# Substitutions in a minibinder against an ArsR/SmtB family transcription factor

The target is a bacterial transcription factor of the ArsR/SmtB family.

Target sequence: MKKSIVKNEDVLDEVALSISERDVELISSALTSPRRLQILKDVGAASGPYACTAISQSLQISAATLSYHIKELERAGLVEVIRDGKFMLLTLKREVLRAYAGYLSGF

Starting binder sequence: MRGKLIELRSFFRGIRALAEAKGDDDMVEFAGAVLGDIRKAMAVVDAKTPQQTRNEIREALDVSIGFADDEEIKARAQAFKAKILN

Predicted structure:
């Protein structure tokens, strides 16, 4: 996740995302949890930033447990946390997930 | 079980103060989330079995141990877990 798109207009505006062995380790570890997988599914299905309070209600988990899982997902680079006052919103970093899937599919 | 929740609340108020002193903003926010969870748990404590409340206390402390980066905070949570659940 260290490289940015170099400018030039063409048919595809893609960020050239390099995925390191360290990134693969963090993502793989984060994905071992069924709860973290469900969080990713819920956030990914939303049409915009998704509220953490909605996640805790949907999964029926405590705010503290949710905070732990979000921290693990953020460390893995799979979500971005946007803090708006007392509200926390999540977005899925799809480019990271796609890079990881590409890594797996290249075996 | 209300008494144990009161002890847990006092513990996390202390953790929040310690995190503030250390400048650990993530832990301050986390401790606040736990305190909110405790407030909700206290509101319904009479509708739960003692084992349900005990399990919630264990989970809060286990999650806190996993969340904390600071070794002093981890050690305090581990010690408190041993004390309050024995």
């Amino acid at each position: 996740m260290k490289k940015s798109i170099v400018k030039n207009e063409d048919v595809l505006d893609e960020v050239a995302l390099s995925i390191s062995e360290r990134d693969v380790e963090l993502i793989s570890s984060a994905l071992t949890s069924p709860r973290r997988l469900q969080i990713l599914k819920d956030v990914g299905a939303a049409s915009g930033p998704y509220a953490c309070t909605a996640i805790s209600q949907s999964l029926q988990i405590s705010a503290a447990t949710l905070s732990y899982h979000i921290k693990e997902l953020e460390r893995a680079g799979l979500v971005e946390v946007i803090r708006d006052g007392k509200f926390m919103l999540l977005t899925l970093k799809r480019e990271v997930l796609r890079a990881y899937a590409g890594y797996l599919s290249g075996f | 079980m209300r008494g144990k929740l009161i002890e847990l609340r006092s513990f996390f108020r202390g953790i929040r103060a310690l995190a503030e002193a250390k400048g650990d903003d993530d832990m301050v926010e986390f401790a606040g989330a736990v305190l909110g969870d405790i407030r909700k748990a206290m509101a319904v404590v009479d509708a739960k079995t003692p084992q349900q409340t005990r399990n919630e206390i264990r989970e809060a402390l286990d999650v806190s141990i996993g969340f904390a980066d600071d070794e002093e905070i981890k050690a305090r949570a581990q010690a408190f877990k041993a004390k309050i659940l024995n």

Every structure and every effect on binding described here comes from computational prediction, not from laboratory measurement.

## Round 1: F to W at position 67

Binder F67, in helix 3, rests against target Y68 and K71 and makes a backbone hydrogen bond to K71. Substituting W is predicted to weaken binding greatly. The variant has no reliable placement on the target, perhaps because the double ring is too large for this site. The starting design remains the running best.

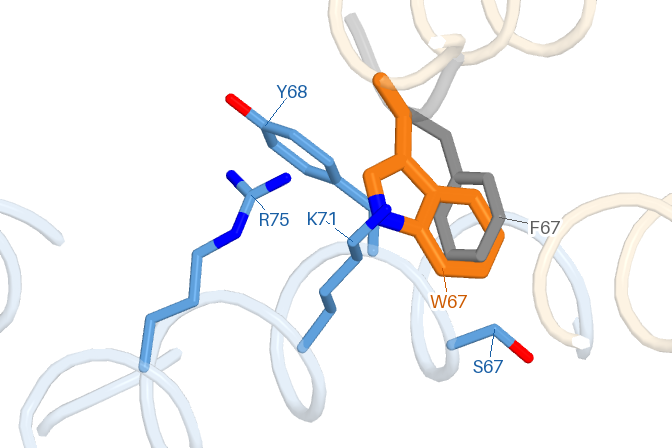
F (gray) to W (orange) at binder position 67, overlaid on the earlier pose, with target S67, Y68, K71 and R75 in blue. Here and below, any dashes link polar atoms that lie close in one sampled model; a bond that most other predictions lack is treated as absent in the text.

## Round 2: D to L at position 37

Binder D37, in helix 2, touches target S62 and A63 and hydrogen bonds to the backbone of A63 and A64. So, the L37 variant versus the running best: the variant is predicted to bind more weakly. Its pose is uncertain. Aspartate suits the exposed backbone NH groups at the start of a helix, and leucine, though similar in shape, cannot accept their hydrogen bonds.

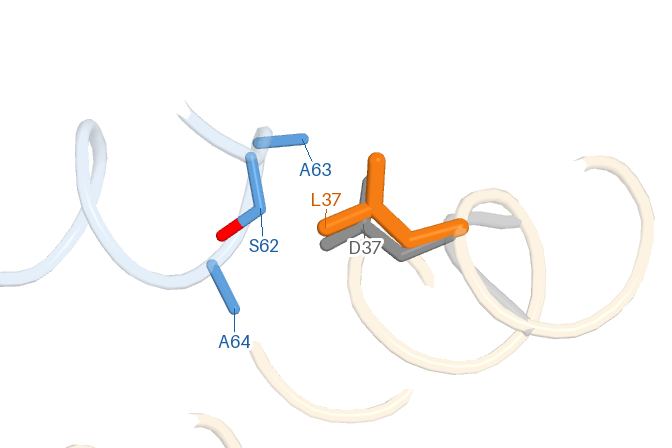
D to L at position 37, overlaid on the earlier pose beside target S62, A63 and A64.

## Round 3: D to E at position 37

This substitution keeps the carboxylate that meets the backbone of target A63 and A64, on a side chain one carbon longer. The predicted binding outlook is strongly negative. No dependable complex emerges, which suggests that the charge must also sit at a particular distance from the binder helix.

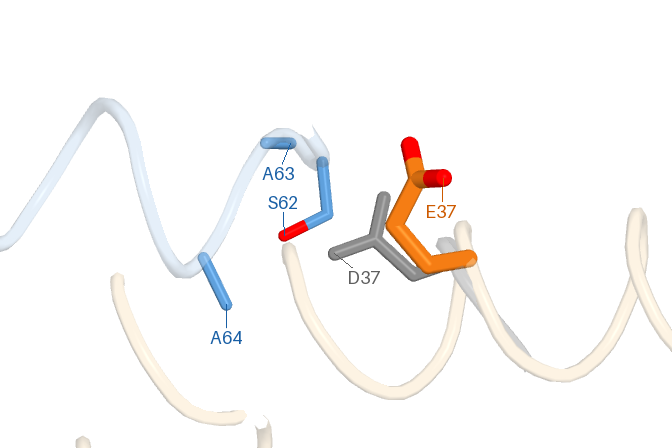
D to E at position 37, overlaid on the earlier pose beside target S62, A63 and A64.

## Round 4: V to Y at position 63

Binder V63, in helix 3, lies against target T65 and Y68. Substituting Y sharply weakens predicted binding. The new contacts cannot be read with confidence, but a long aromatic side chain probably lacks room where the two helices meet.

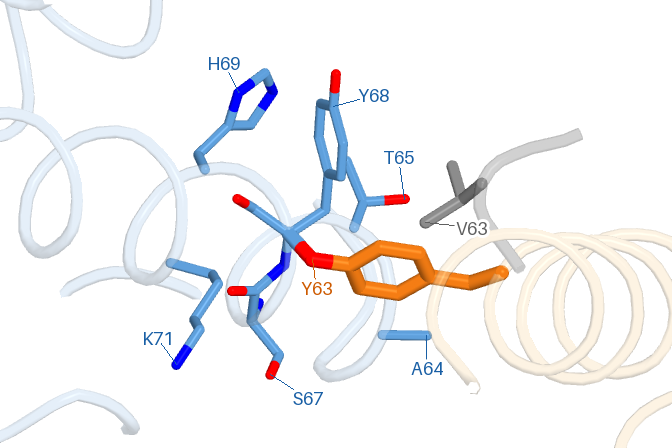
V to Y at position 63, with target residues including A64, T65 and Y68.

## Round 5: D to Q at position 37

A longer, neutral amide replaces the aspartate that bonds to the backbone of target A63 and A64. Against the running best, the Q37 variant is expected to bind far more weakly. It finds no convincing pose. Glutamine can accept hydrogen bonds, but it likely lacks the reach and charge that match this site.

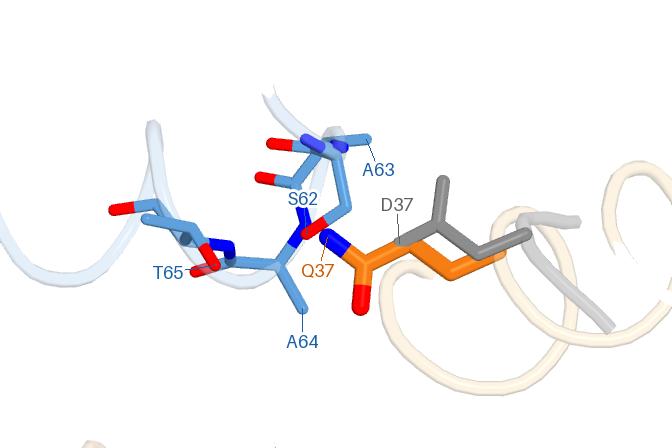
D to Q at position 37, overlaid on the earlier pose beside target S62, A63, A64 and T65.

## Round 6: F to V at position 30

The ring of binder F30, in helix 2, covers target A64 and S67. With V in its place, the computed outlook for binding is very poor. The binder's placement becomes unreliable. Valine may be too short to reach these residues, and its branching near the backbone is also less favorable in a helix.

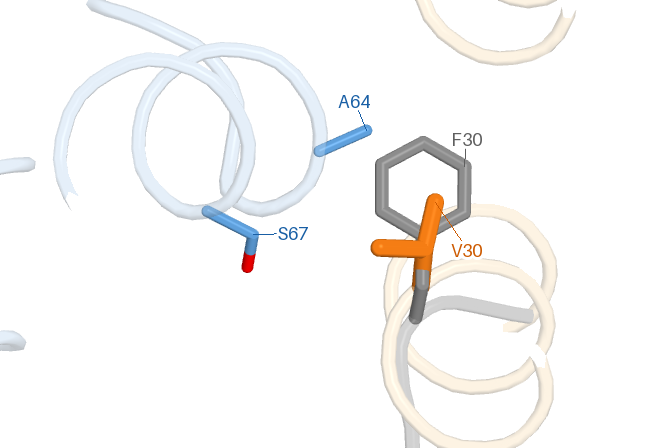
F to V at position 30, with target A64 and S67.

## Round 7: A to S at position 47

Binder A47, in helix 2, has no persistent contact with the target. Substituting S is predicted to improve binding, and this variant becomes the running best.

S47 makes no lasting contact either, but the interface shifts elsewhere. Binder D26 gains a salt bridge to target K71, binder V63 meets target A64, and binder G66 makes a backbone hydrogen bond to target R75. The backbone bond from binder F67 to target K71 is lost. The effect may be an indirect change in how the helices sit; nothing at position 47 itself explains it.

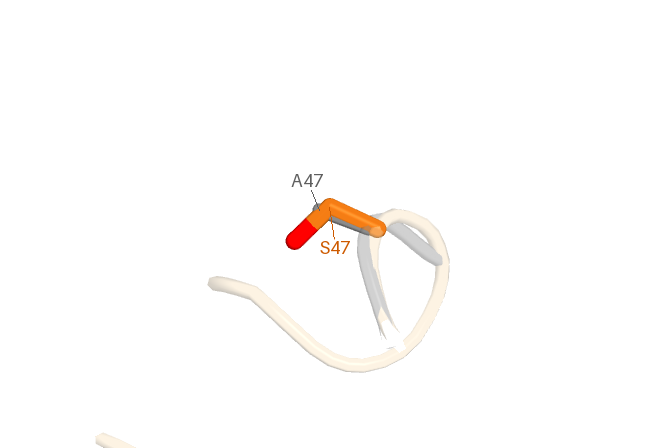
A to S at position 47, with the old binder overlaid on the new pose and no target residue close enough to draw.

## Round 8: V to F at position 34 and F to E at position 67

Binder V34, in helix 2, only grazes target A64. Binder F67 now lies against target S67 and K71, with a backbone hydrogen bond to R75. So, the double variant versus the running best: it is predicted to bind much more weakly. No trustworthy pose results. Crowding at position 34 and loss of the ring at 67 are both plausible causes, and this round cannot separate them.

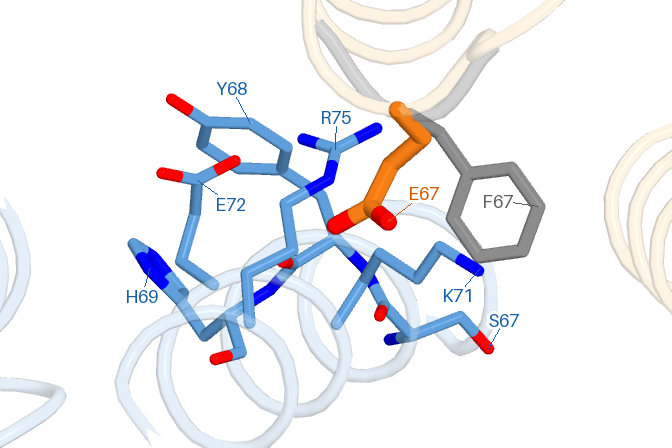
F to E at position 67, overlaid on the earlier pose near target residues including Y68, K71, E72 and R75.

## Round 9: F to N at position 67

Here the only change is a small amide in place of the ring that contacts target S67 and K71. The modelled binding outlook is strongly negative. The variant does not settle into a clear position. Any residue here keeps its backbone carbonyl, so the likelier loss is the close fit of the phenyl ring.

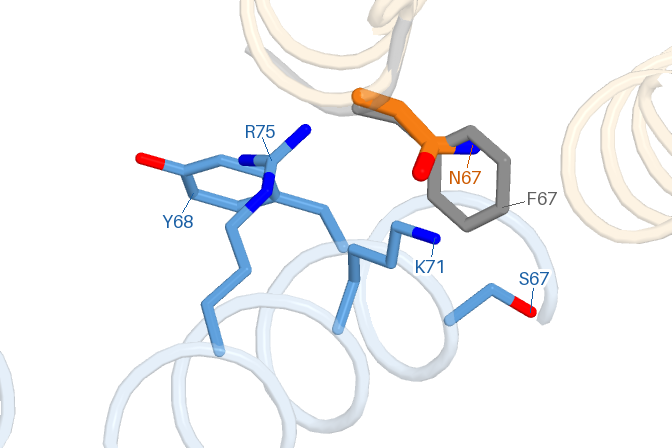
F to N at position 67, overlaid on the earlier pose beside target S67, Y68, K71 and R75.

## Round 10: E to H at position 56

Binder E56, in helix 3, does not consistently touch the target. Substituting H weakens predicted binding. H56 also stays out of steady contact, while the salt bridge between binder D26 and target K71 disappears. Removing a negative charge might reduce attraction to this basic target surface, but the contacts give no direct explanation.

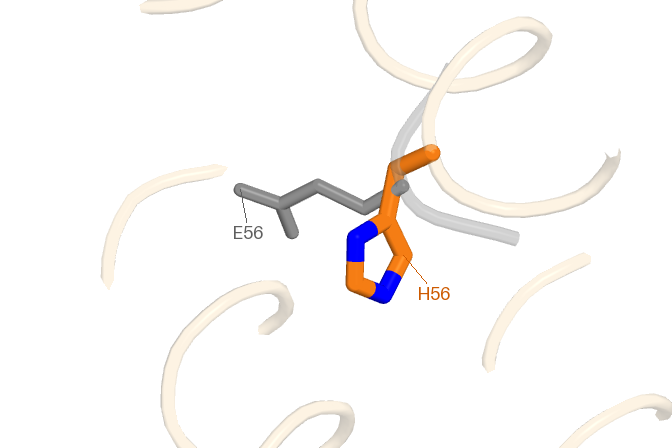
E to H at position 56, with no target residue near enough to show.

## Round 11: F to H at position 30

A smaller, polar ring replaces the phenyl group lying on target A64 and S67. Compared with the running best, the H30 variant is predicted to bind more tightly. H30 keeps both contacts and adds a hydrogen bond to target S67. Histidine seems to preserve the flat packing surface that valine lacks while giving the serine a polar partner. The running best now carries H30 and S47.

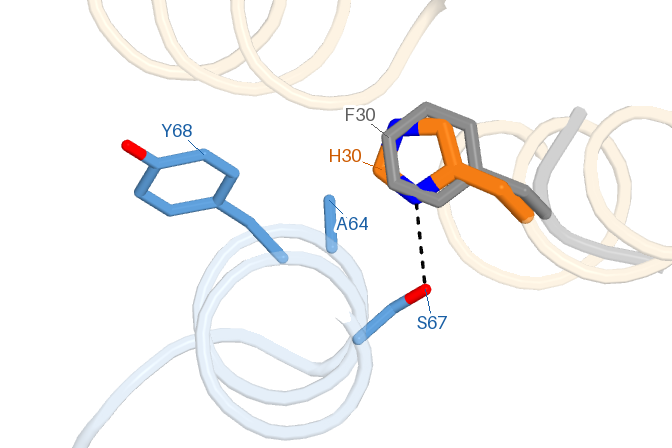
F to H at position 30, with target A64, S67 and Y68.

## Round 12: E to I at position 29

Binder E29, in helix 2, forms a salt bridge with target R83. With I here, the predicted binding outlook is about neutral. I29 leans against R83, and binder D26 takes up a salt bridge with that arginine, which may compensate for the missing glutamate. The running best keeps E29.

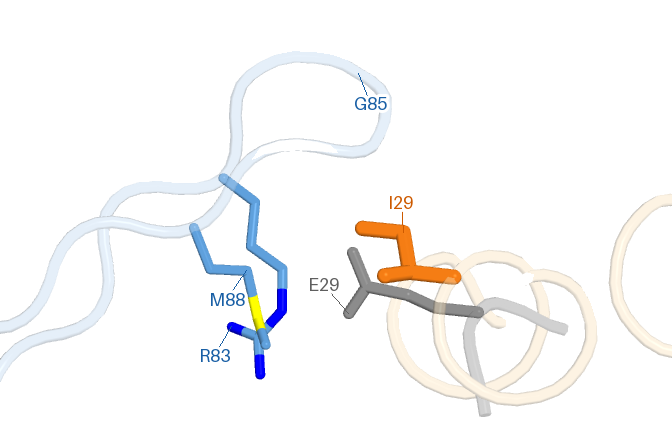
E to I at position 29, with target R83, G85 and M88.

## Round 13: D to I at position 37

A branched hydrocarbon replaces the aspartate seated at target S62, A63 and A64. The substitution is predicted to weaken binding severely. There is no credible pose to inspect, but isoleucine would presumably cover the target's backbone NH groups without bonding to them.

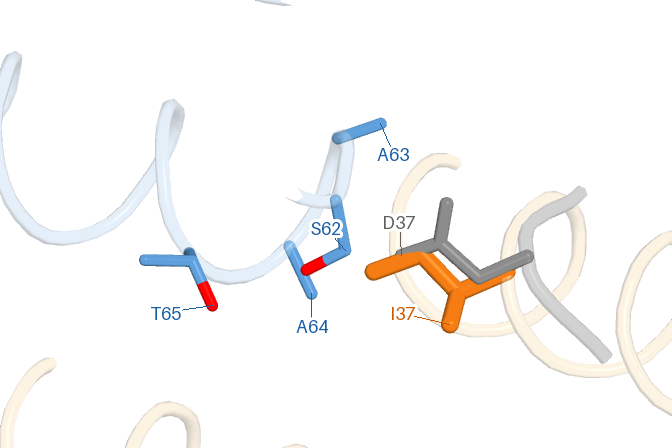
D to I at position 37, overlaid on the earlier pose beside target S62, A63, A64 and T65.

## Round 14: A to W at position 68

Binder A68, in the loop after helix 3, just brushes target R75. So, the W68 variant versus the running best: its computed binding is far weaker. W68 finds no stable partner on the target. Binder E29 gains packing against target R83, but binder V63 loses target T65, and binder F67 loses its backbone bond to target R75. The bulky ring may disturb the loop and the neighboring helix.

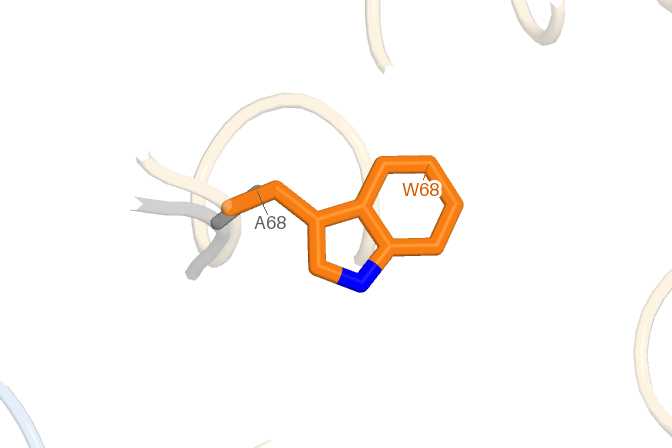
A to W at position 68, with no target residue within drawing range.

## Round 15: D to W at position 37

The largest side chain replaces the aspartate that bonds to the backbone of target A63 and A64. The expected effect on binding is strongly negative. The complex is no longer well defined, probably because tryptophan both removes the hydrogen bond acceptors and crowds the site.

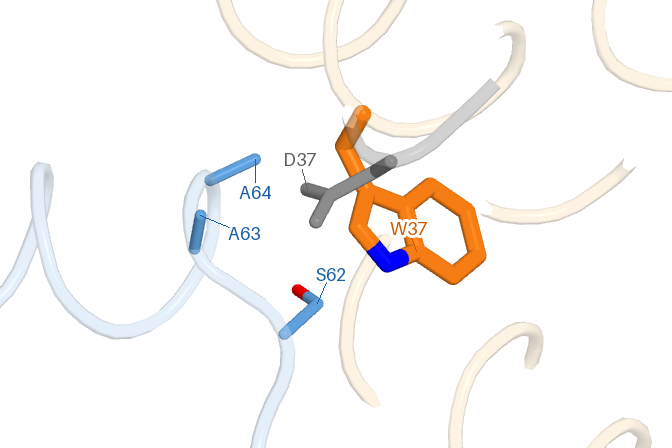
D to W at position 37, with target S62, A63 and A64.

## Round 16: D to E at position 26 and V to S at position 44

Both positions lie in binder helix 2: D26 pairs with target K71, and V44 has no regular target contact. Together the substitutions greatly weaken predicted binding. The pose is unresolved. The longer acid could misplace the salt bridge, or serine could loosen the binder's own fold, but neither change is tested alone.

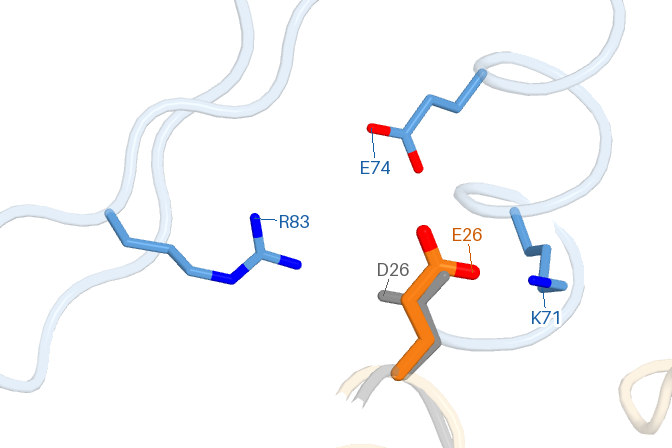
D to E at position 26, overlaid on the earlier pose beside target K71, E74 and R83.

## Round 17: A to F at position 33 and V to A at position 63

Binder A33, in helix 2, touches target A63, while binder V63 touches target A64, T65 and Y68. Set against the running best, this double variant is predicted to bind more tightly.

F33 keeps the contact with target A63 and extends to S67 and M88. The binder's new A63 touches only target A64. Binder E59 gains a hydrogen bond to target S62, and the backbone bond of binder F67 moves from target R75 to K71. Binder D26 loses its salt bridge to target K71, and binder H30 loses its packing against target S67 but keeps the hydrogen bond.

The ring may fill space beside the nonpolar methionine while alanine lets helix 3 resettle, although the credit belongs to the pair. Both join H30 and S47 in the running best.

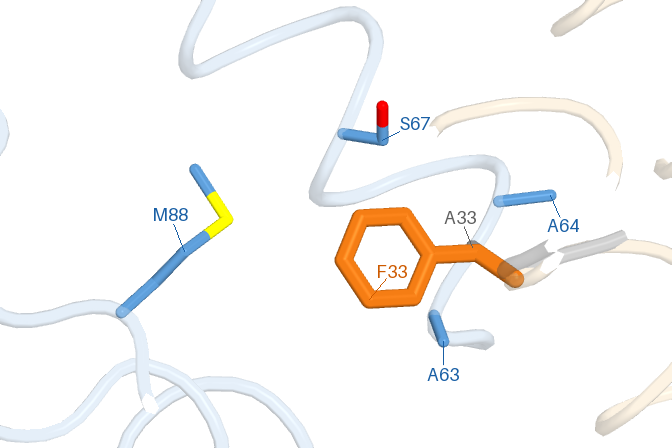
A to F at position 33, with target A63, A64, S67 and M88.

## Round 18: E to F at position 29 and D to Q at position 69

Binder E29 forms a salt bridge with target R83 and touches M88. Binder D69, in a loop, forms salt bridges with target K71 and R75. For the pair of substitutions, the predicted binding outlook is negative.

F29 lies against target R83, K86 and M88, while Q69 only skims K71 and R75. Binder D26 gains salt bridges to target K71 and R83 but approaches the like charge of E74. Binder F67 loses its packing with target Y68 and its backbone bond to K71. Since position 29 tolerates isoleucine in round 12, the loss of D69 is the likelier cause, though it is not isolated.

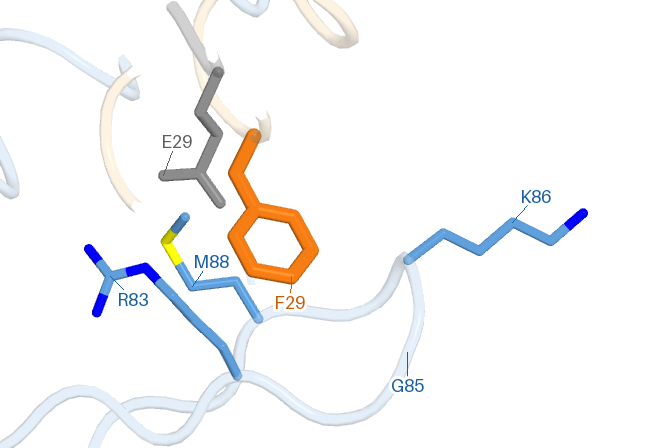
E to F at position 29, with target R83, G85, K86 and M88.

## Round 19: E to D at position 59 and F to W at position 67

Binder E59, in helix 3, hydrogen bonds to target S62 and T65 and rests on T65. Binder F67 contacts target S67, Y68 and K71. The two substitutions are predicted to weaken binding greatly, and the running best stands. No reliable pose is found. Tryptophan alone is similarly damaging in round 1, so it may suffice here; the effect of shortening E59 remains unknown.

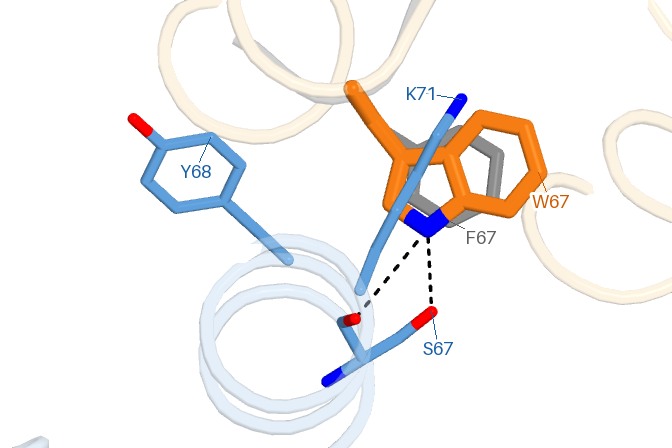
F to W at position 67, with target S67, Y68 and K71.

## The overall best design

The best design is the round 17 variant, with F to H at position 30, A to F at position 33, A to S at position 47 and V to A at position 63. Its predicted binding is far better than that of the starting design, and its interface is modelled with confidence.

Final binder sequence: MRGKLIELRSFFRGIRALAEAKGDDDMVEHAGFVLGDIRKAMAVVDSKTPQQTRNEIREALDASIGFADDEEIKARAQAFKAKILN

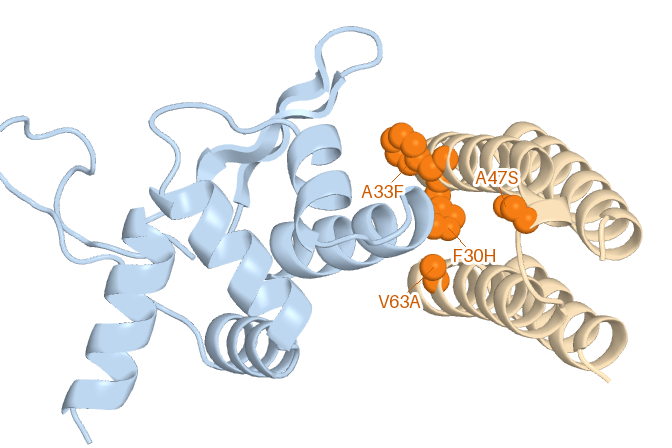
The final complex, with the target in pale blue, the binder in pale orange and the side chains that differ from the start as orange spheres.

## What this target wants from a binder

On binder helix 2, the predictions favor aspartate at position 37, bonded to the backbone of target A63 and A64; L, E, Q, I and W all fare worse. Position 30 favors a ring that can hydrogen bond to target S67, with H ahead of F and V far behind. F33, reaching target M88, is favored together with a small alanine at binder position 63, and binder V34 adds contact with target A64.

On helix 3, the predictions favor phenylalanine at position 67, against target S67, Y68 and K71. Acidic binder residues surround this packing: E59 meets target S62 and T65, D69 meets K71 and R75, and E29 meets R83, although isoleucine serves about as well at 29. Away from the interface, S47 and E56 are preferred for reasons the contacts leave open.

The predictions argue against replacing binder D37, exchanging F67 for a larger ring or a small polar group, shrinking position 30 to valine, or placing a bulky aromatic side chain at binder position 63 or 68.